The starting design is a nanobody that sits against a largely helical surface of gas vesicle protein K, touching it with all three CDR loops and some framework residues.

Target sequence: MNIDIEQDNLKQGVLGLVLALVEIIRDLLKTQAVRRMENGSLNAEEVERLGKSLMEFDRVVEQIKEDNGVTEAVRSVRDSLDNLVEGVLGGDLHGR

Starting nanobody: QVQLVESGGGLVQAGGSLRLSCAASGFTFSIILMYWYRQAPGKEREWVAAITVRKDVTRYADSVKGRFTISRDNAKNTVYLQMNSLKPEDTAVYYCNVWGADSRNRFGEYWGQGTQVTVSA

Folding the sequences together gives this model.
Amino acid sequence: MNIDIEQDNLKQGVLGLVLALVEIIRDLLKTQAVRRMENGSLNAEEVERLGKSLMEFDRVVEQIKEDNGVTEAVRSVRDSLDNLVEGVLGGDLHGR
Amino acid sequence: QVQLVESGGGLVQAGGSLRLSCAASGFTFSIILMYWYRQAPGKEREWVAAITVRKDVTRYADSVKGRFTISRDNAKNTVYLQMNSLKPEDTAVYYCNVWGADSRNRFGEYWGQGTQVTVSA
Repeated sequence: MNIDIEQDNLKQGVLGLVLALVEIIRDLLKTQAVRRMENGSLNAEEVERLGKSLMEFDRVVEQIKEDNGVTEAVRSVRDSLDNLVEGVLGGDLHGR
Repeated sequence: QVQLVESGGGLVQAGGSLRLSCAASGFTFSIILMYWYRQAPGKEREWVAAITVRKDVTRYADSVKGRFTISRDNAKNTVYLQMNSLKPEDTAVYYCNVWGADSRNRFGEYWGQGTQVTVSA
């Protein structure tokens, strides 16, 4: 019985879940930024500042995934959660 | 295999005009938002103009309002930047930037290689 092996797997699983949720939140923020720009609630400068912050955030997330070998774990969690995300975002990005 | 190809840059005298194009191809994504950015030597990259694909809402940086016009051609998946009344301070590398989303609403962000615009006094 090896508790250290199970703890390491749990740490990678938690990291994979957290990063997957972070990516989903980032995508929701990008969606809201576009919607608010279209209806006038954000000006283009505000959308640009958010975009810069999210771009830097993306670089950091990718580095953490690479450094910890969790890129596939994040992808797997994202795939499992996609139906929920699709329900929240569906229609507004691809429709009128 | 997503590609963004900028063209239309060059050397022009102050007061002149150029039209930049950015053709997007290889997308399995829906394009949501298109930007033009520029970066002058020794300066940070700055946004210039943006257009949303769903409602064709356009936005401009204050430094280019009234002089630049962003537009797009839906059939060709191409965005344009018409630059009029060019000034030496408009000299920069101009970049196309595209936000796209797939059918599962996962965002991708893509950049072109840039096209040089030089405005001589």

Residues are numbered sequentially along each chain, not by an antibody scheme. CDR1 and CDR2 gather around the target's V34, M37 and E38, while CDR3 reaches its K30, M55 and acidic D79 and D82. Every structure and outcome here is computed rather than measured.

We begin with R54→M and K55→Y in CDR2. Both original residues touch target E38, R54 through a salt bridge, and R54 also meets target D92 and G95. Is the variant predicted to bind better? No, it is a step backward. The model cannot place it reliably, perhaps because two positive charges beside E38 are gone, though neither substitution is tested alone.

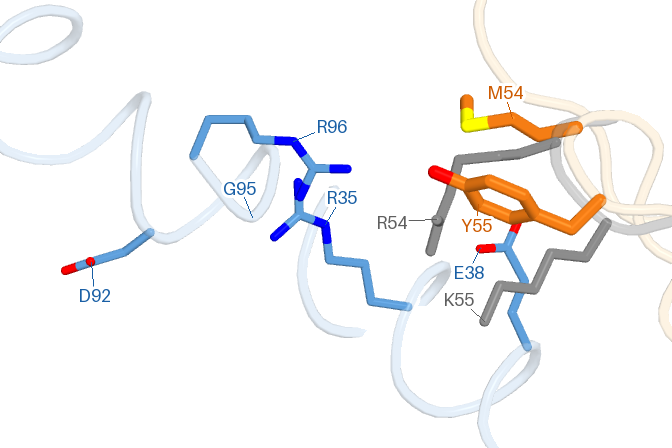
R54→M and K55→Y near target E38 and D92, with old side chains gray, new ones orange and target residues blue. Each close-up shows one of several predicted models, with close polar atoms joined by dashes; some don't hold up in repeat predictions, and the text doesn't count them.

Binder M34, in CDR1, has no steady contact with the target. Does M34→V tighten or loosen the modelled complex? It loosens it. No dependable pose emerges, and the contacts do not explain why; the methionine may support the loop from within.

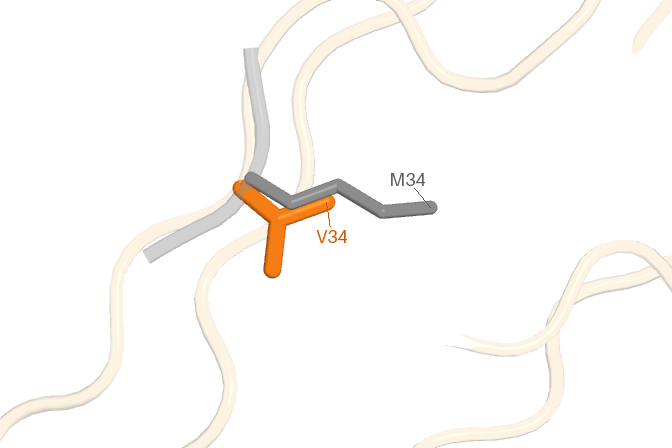
M34→V laid onto the earlier pose, with no target residue close enough to draw.

Binder T52 rests against target M37 and E38, hydrogen bonding to the latter. Can you tell whether T52→K improves predicted affinity? No, affinity drops. The placement becomes uncertain, suggesting that a long lysine fits poorly here despite the nearby negative charge.

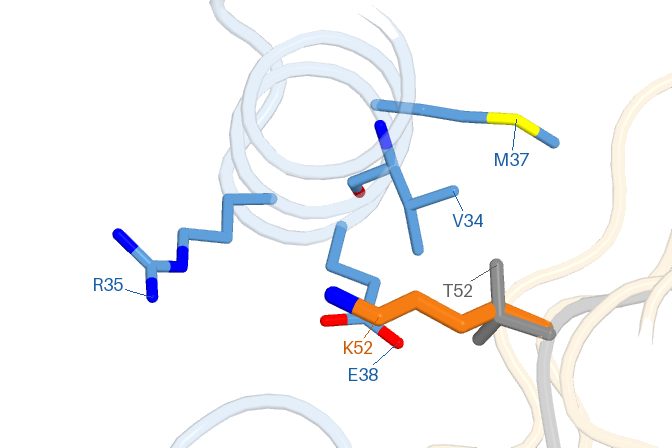
T52→K laid onto the earlier pose, beside target V34, M37 and E38.

Binder I32 lies against target V34 and L93. Is I32→Y an improvement? No, predicted binding weakens. The model finds no convincing arrangement, so we can only suspect that a rigid aromatic ring suits this spot badly.

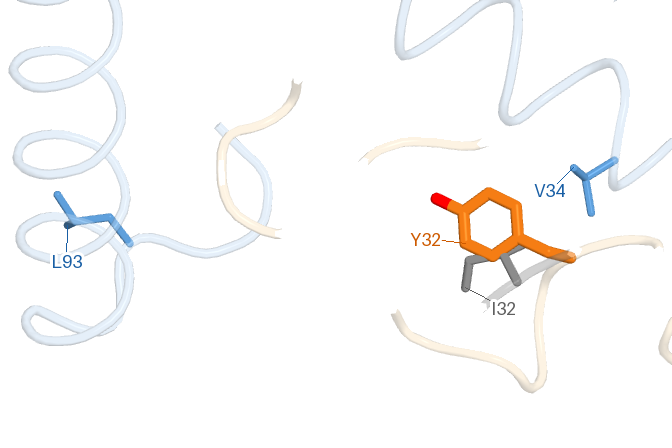
I32→Y beside target V34 and L93.

Next door, binder L33 touches target V34 and M37. Does L33→I tighten or loosen the modelled complex? Neither, so the starting sequence remains the working design. Isoleucine keeps both contacts, as a similar hydrophobic side chain might, although binder S30 loses its hydrogen bond to target H94.

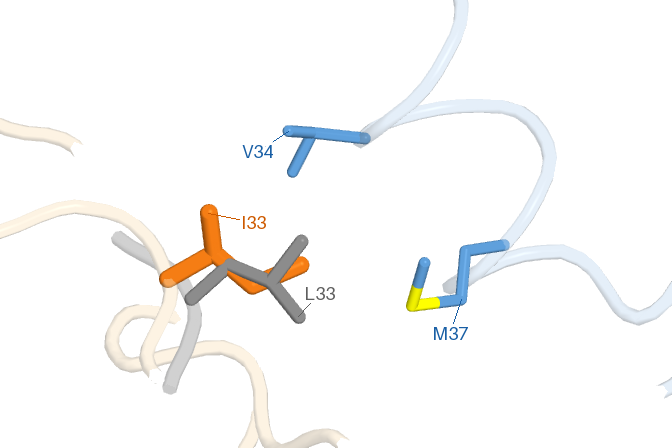
L33→I beside target V34 and M37.

In CDR3, R104 forms a salt bridge with target D79. Would you expect R104→H to improve affinity? Predicted affinity holds steady, and arginine stays. Histidine rests against target D82 instead, so that particular bridge seems dispensable.

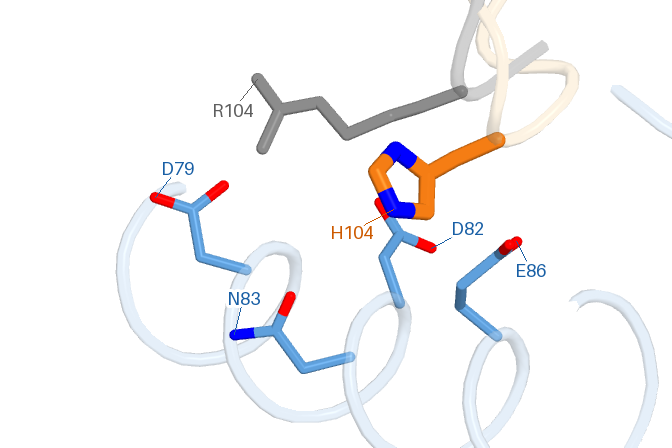
R104→H with target D79, D82, N83 and E86.

Binder F107 nestles against target D27, K30 and L93. Does F107→W improve on the working design? Yes, it is predicted to bind better, and it carries forward. Tryptophan touches target D27, K30, T31 and V34, and hydrogen bonds to T31 and the D27 backbone. Its broader ring and added polar contacts probably outweigh the contacts lost with target L93 and H94.

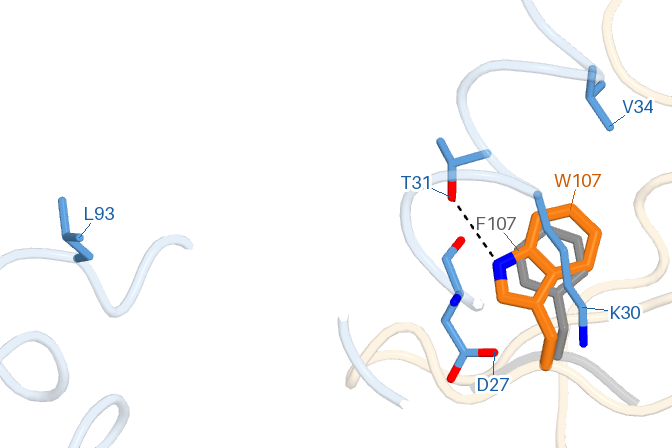
F107→W among target D27, K30, T31, V34 and L93.

Binder N105 now hydrogen bonds to target T31. In the model, does N105→Y tighten or loosen the complex? It loosens it. Tyrosine lies against target H94 instead, apparently a poor exchange for asparagine's compact fit at T31.

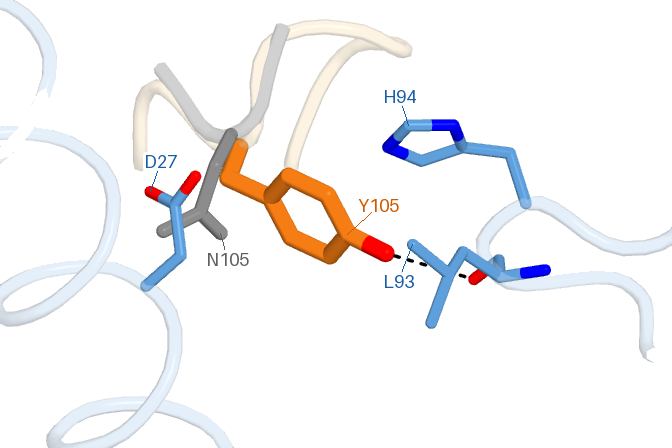
N105→Y with the old binder laid onto the new pose, near target D27, L93 and H94.

Now take N105→E with W107→Y. Both existing residues hydrogen bond to target T31, and W107 also covers target D27, K30 and V34. Does predicted affinity improve? No, it falls sharply. There is no trustworthy pose to inspect. Glutamate may be repelled by target D27, and tyrosine may not replace tryptophan's contacts, but we cannot separate the effects.

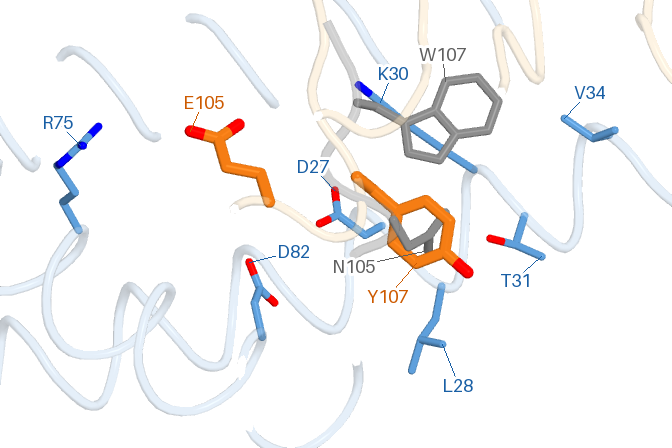
N105→E and W107→Y near target D27, K30, T31 and V34.

Binder T52 adjoins target M37 and E38, while binder W99 leans on target K30 and M55. Is T52→R with W99→Y an improvement? No, predicted binding is far worse. The model cannot settle on a placement. A long cation may again fit poorly at 52, and the smaller ring at 99 may add to the loss.

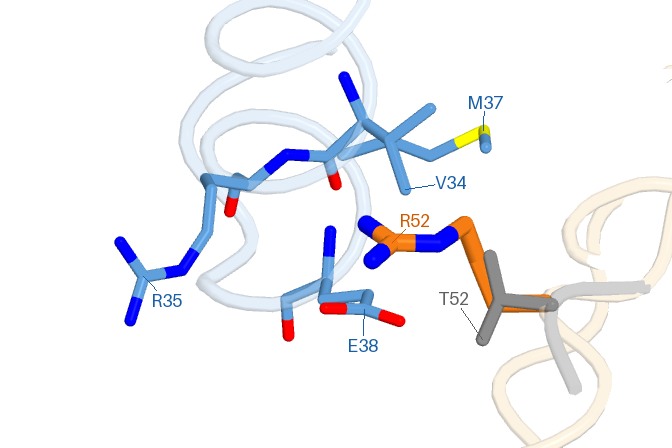
T52→R laid onto the earlier pose, beside target V34, M37 and E38.

Back in CDR1, I32 now touches only target V34. Does I32→R tighten or loosen the modelled complex? It tightens it greatly and joins the working design. Arginine keeps the V34 contact and forms a salt bridge with target E38, which gives up its hydrogen bond to binder T52. Binder Y35 also gains contact with target V47. Unlike tyrosine, arginine offers a flexible stem with a charged tip, which probably suits a hydrophobic patch beside an acid.

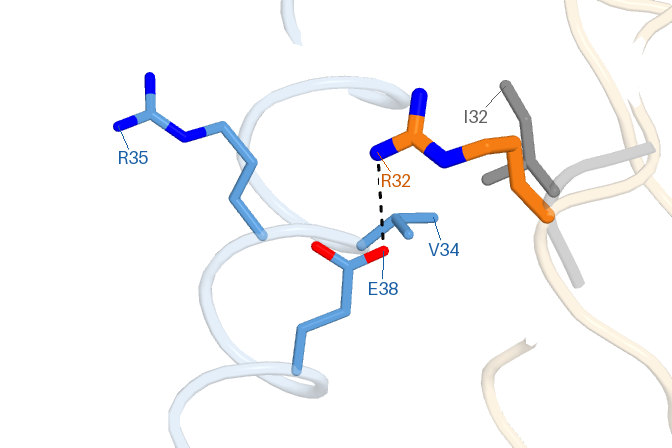
I32→R with target V34, R35 and E38.

Binder D56 has no steady target contact, while N105 still bonds to target T31. Can you say whether D56→G with N105→G improves affinity? Predicted affinity is about the same, and neither is kept. The glycines merely graze target E38 and D27, respectively. Binder R32 loses its contacts, salt bridge included, but new ones from binder R54's backbone to target E38 and binder V57 to target M37 may compensate.

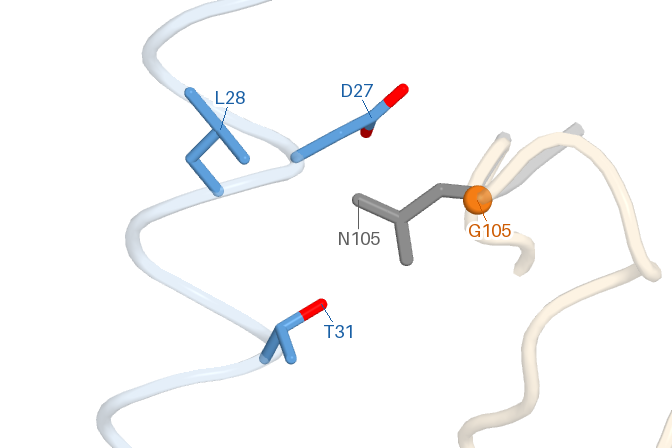
N105→G near target D27, L28 and T31.

Suppose N105→G, again replacing the partner of target T31, comes with G108→T, at a position with no steady target contact. Is this pair an improvement? No, it is a predicted step backward. Glycine only brushes target D27, and threonine finds no lasting partner. The missing hydrogen bond or an altered loop shape could be responsible.

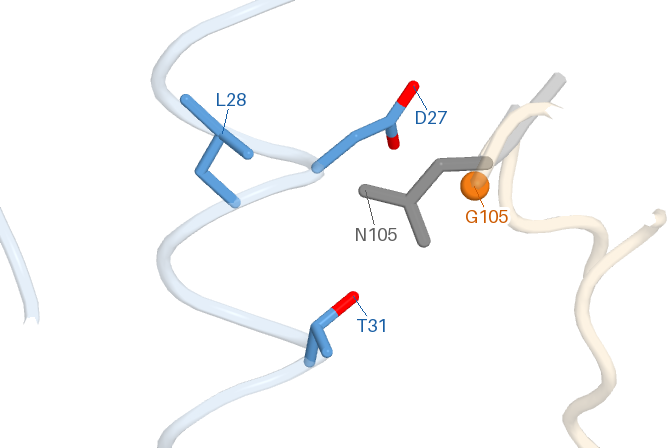
N105→G beside target D27, L28 and T31.

Binder T58 makes no steady target contact, and binder E109 sits near target D58. Do T58→A and E109→V tighten or loosen the modelled complex? They tighten it, and both carry forward. V109 settles against target M55, binder W99 gains contact with target G51, and A58 stays off the interface. Trading charge repulsion for hydrophobic contact is a plausible reason, although neither substitution is tested alone.

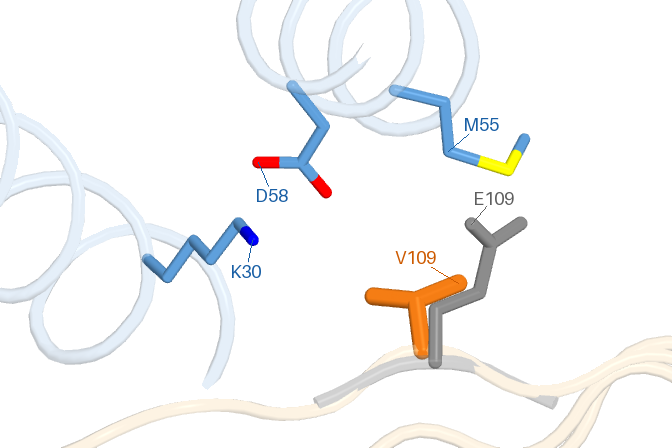
E109→V with target K30, M55 and D58.

What about N105→I, which replaces the amide bonded to target T31 with a branched hydrocarbon: does predicted affinity improve? No, it drops steeply. Isoleucine scarcely reaches target D27 and T31, and binder Y35 loses a hydrogen bond to the backbone of target V47. Since the glycine variants fare better, awkward nonpolar bulk probably matters beyond the lost T31 bond.

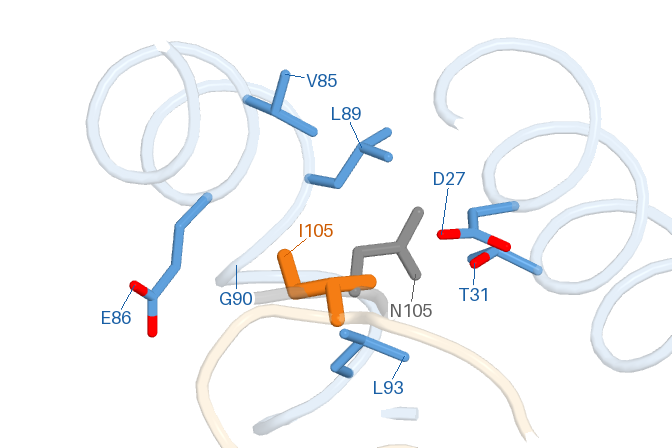
N105→I near target D27, T31, L89 and L93.

Binder V57 touches target E38, and binder W99 spans target K30, G51, L54 and M55. Is V57→T with W99→R an improvement over the working design? No, predicted binding is far weaker. No reliable pose results. Putting a charge on a mostly nonpolar patch beside a lysine is a likely cause, but the threonine may contribute.

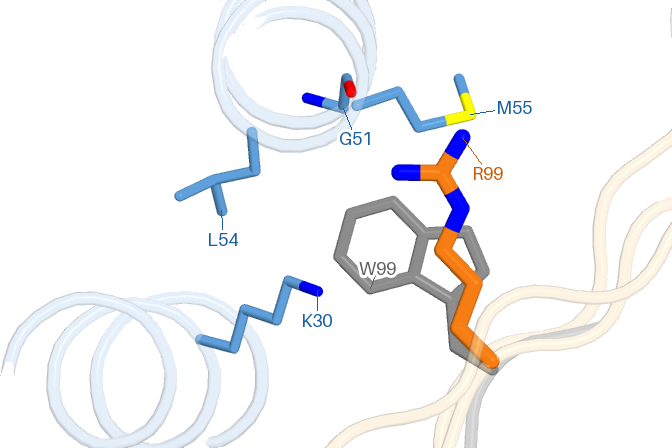
W99→R laid onto the earlier pose, with target K30, G51, L54 and M55.

The best design overall carries I32→R, T58→A, F107→W and E109→V. It is predicted to bind far better than the start, with a confidently modelled interface.

Its sequence: QVQLVESGGGLVQAGGSLRLSCAASGFTFSIRLMYWYRQAPGKEREWVAAITVRKDVARYADSVKGRFTISRDNAKNTVYLQMNSLKPEDTAVYYCNVWGADSRNRWGVYWGQGTQVTVSA

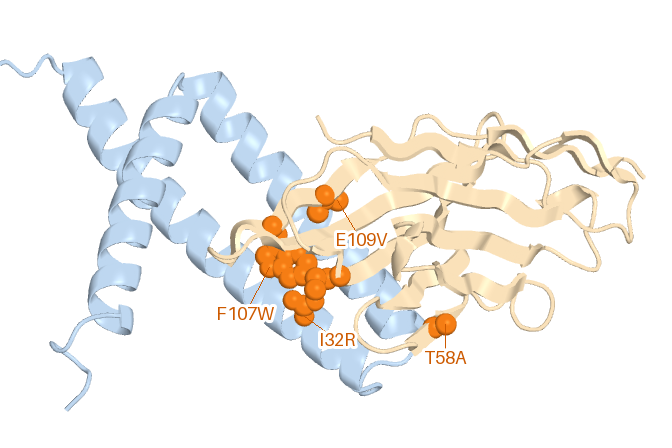
The whole final complex, with the target pale blue, the binder pale orange and side chains that differ from the start as orange spheres.

So what does this target want from a binder? The predictions most clearly favor arginine at binder position 32, reaching across target V34 to E38, and tryptophan at 107, combining broad contact with hydrogen bonds at target D27 and T31. They also favor a small polar asparagine at 105 and a compact threonine at 52. Around target M55, the preferred surface appears hydrophobic, supplied by binder Y37, W99, V109 and W111, though the evidence at 99 and 109 comes from paired substitutions. Binder R104 and R106 meet the target's acidic D79, D82 and E86, with histidine tolerated at 104.

On the binder, the predictions disfavor tyrosine at 32, long cations at 52, and tyrosine or isoleucine at 105. The paired substitutions also caution against replacing W99, stripping both positive charges from 54 and 55, or leaving an acid beside target D58. Even binder M34, with no steady target contact, fares better in the model than a valine in its place.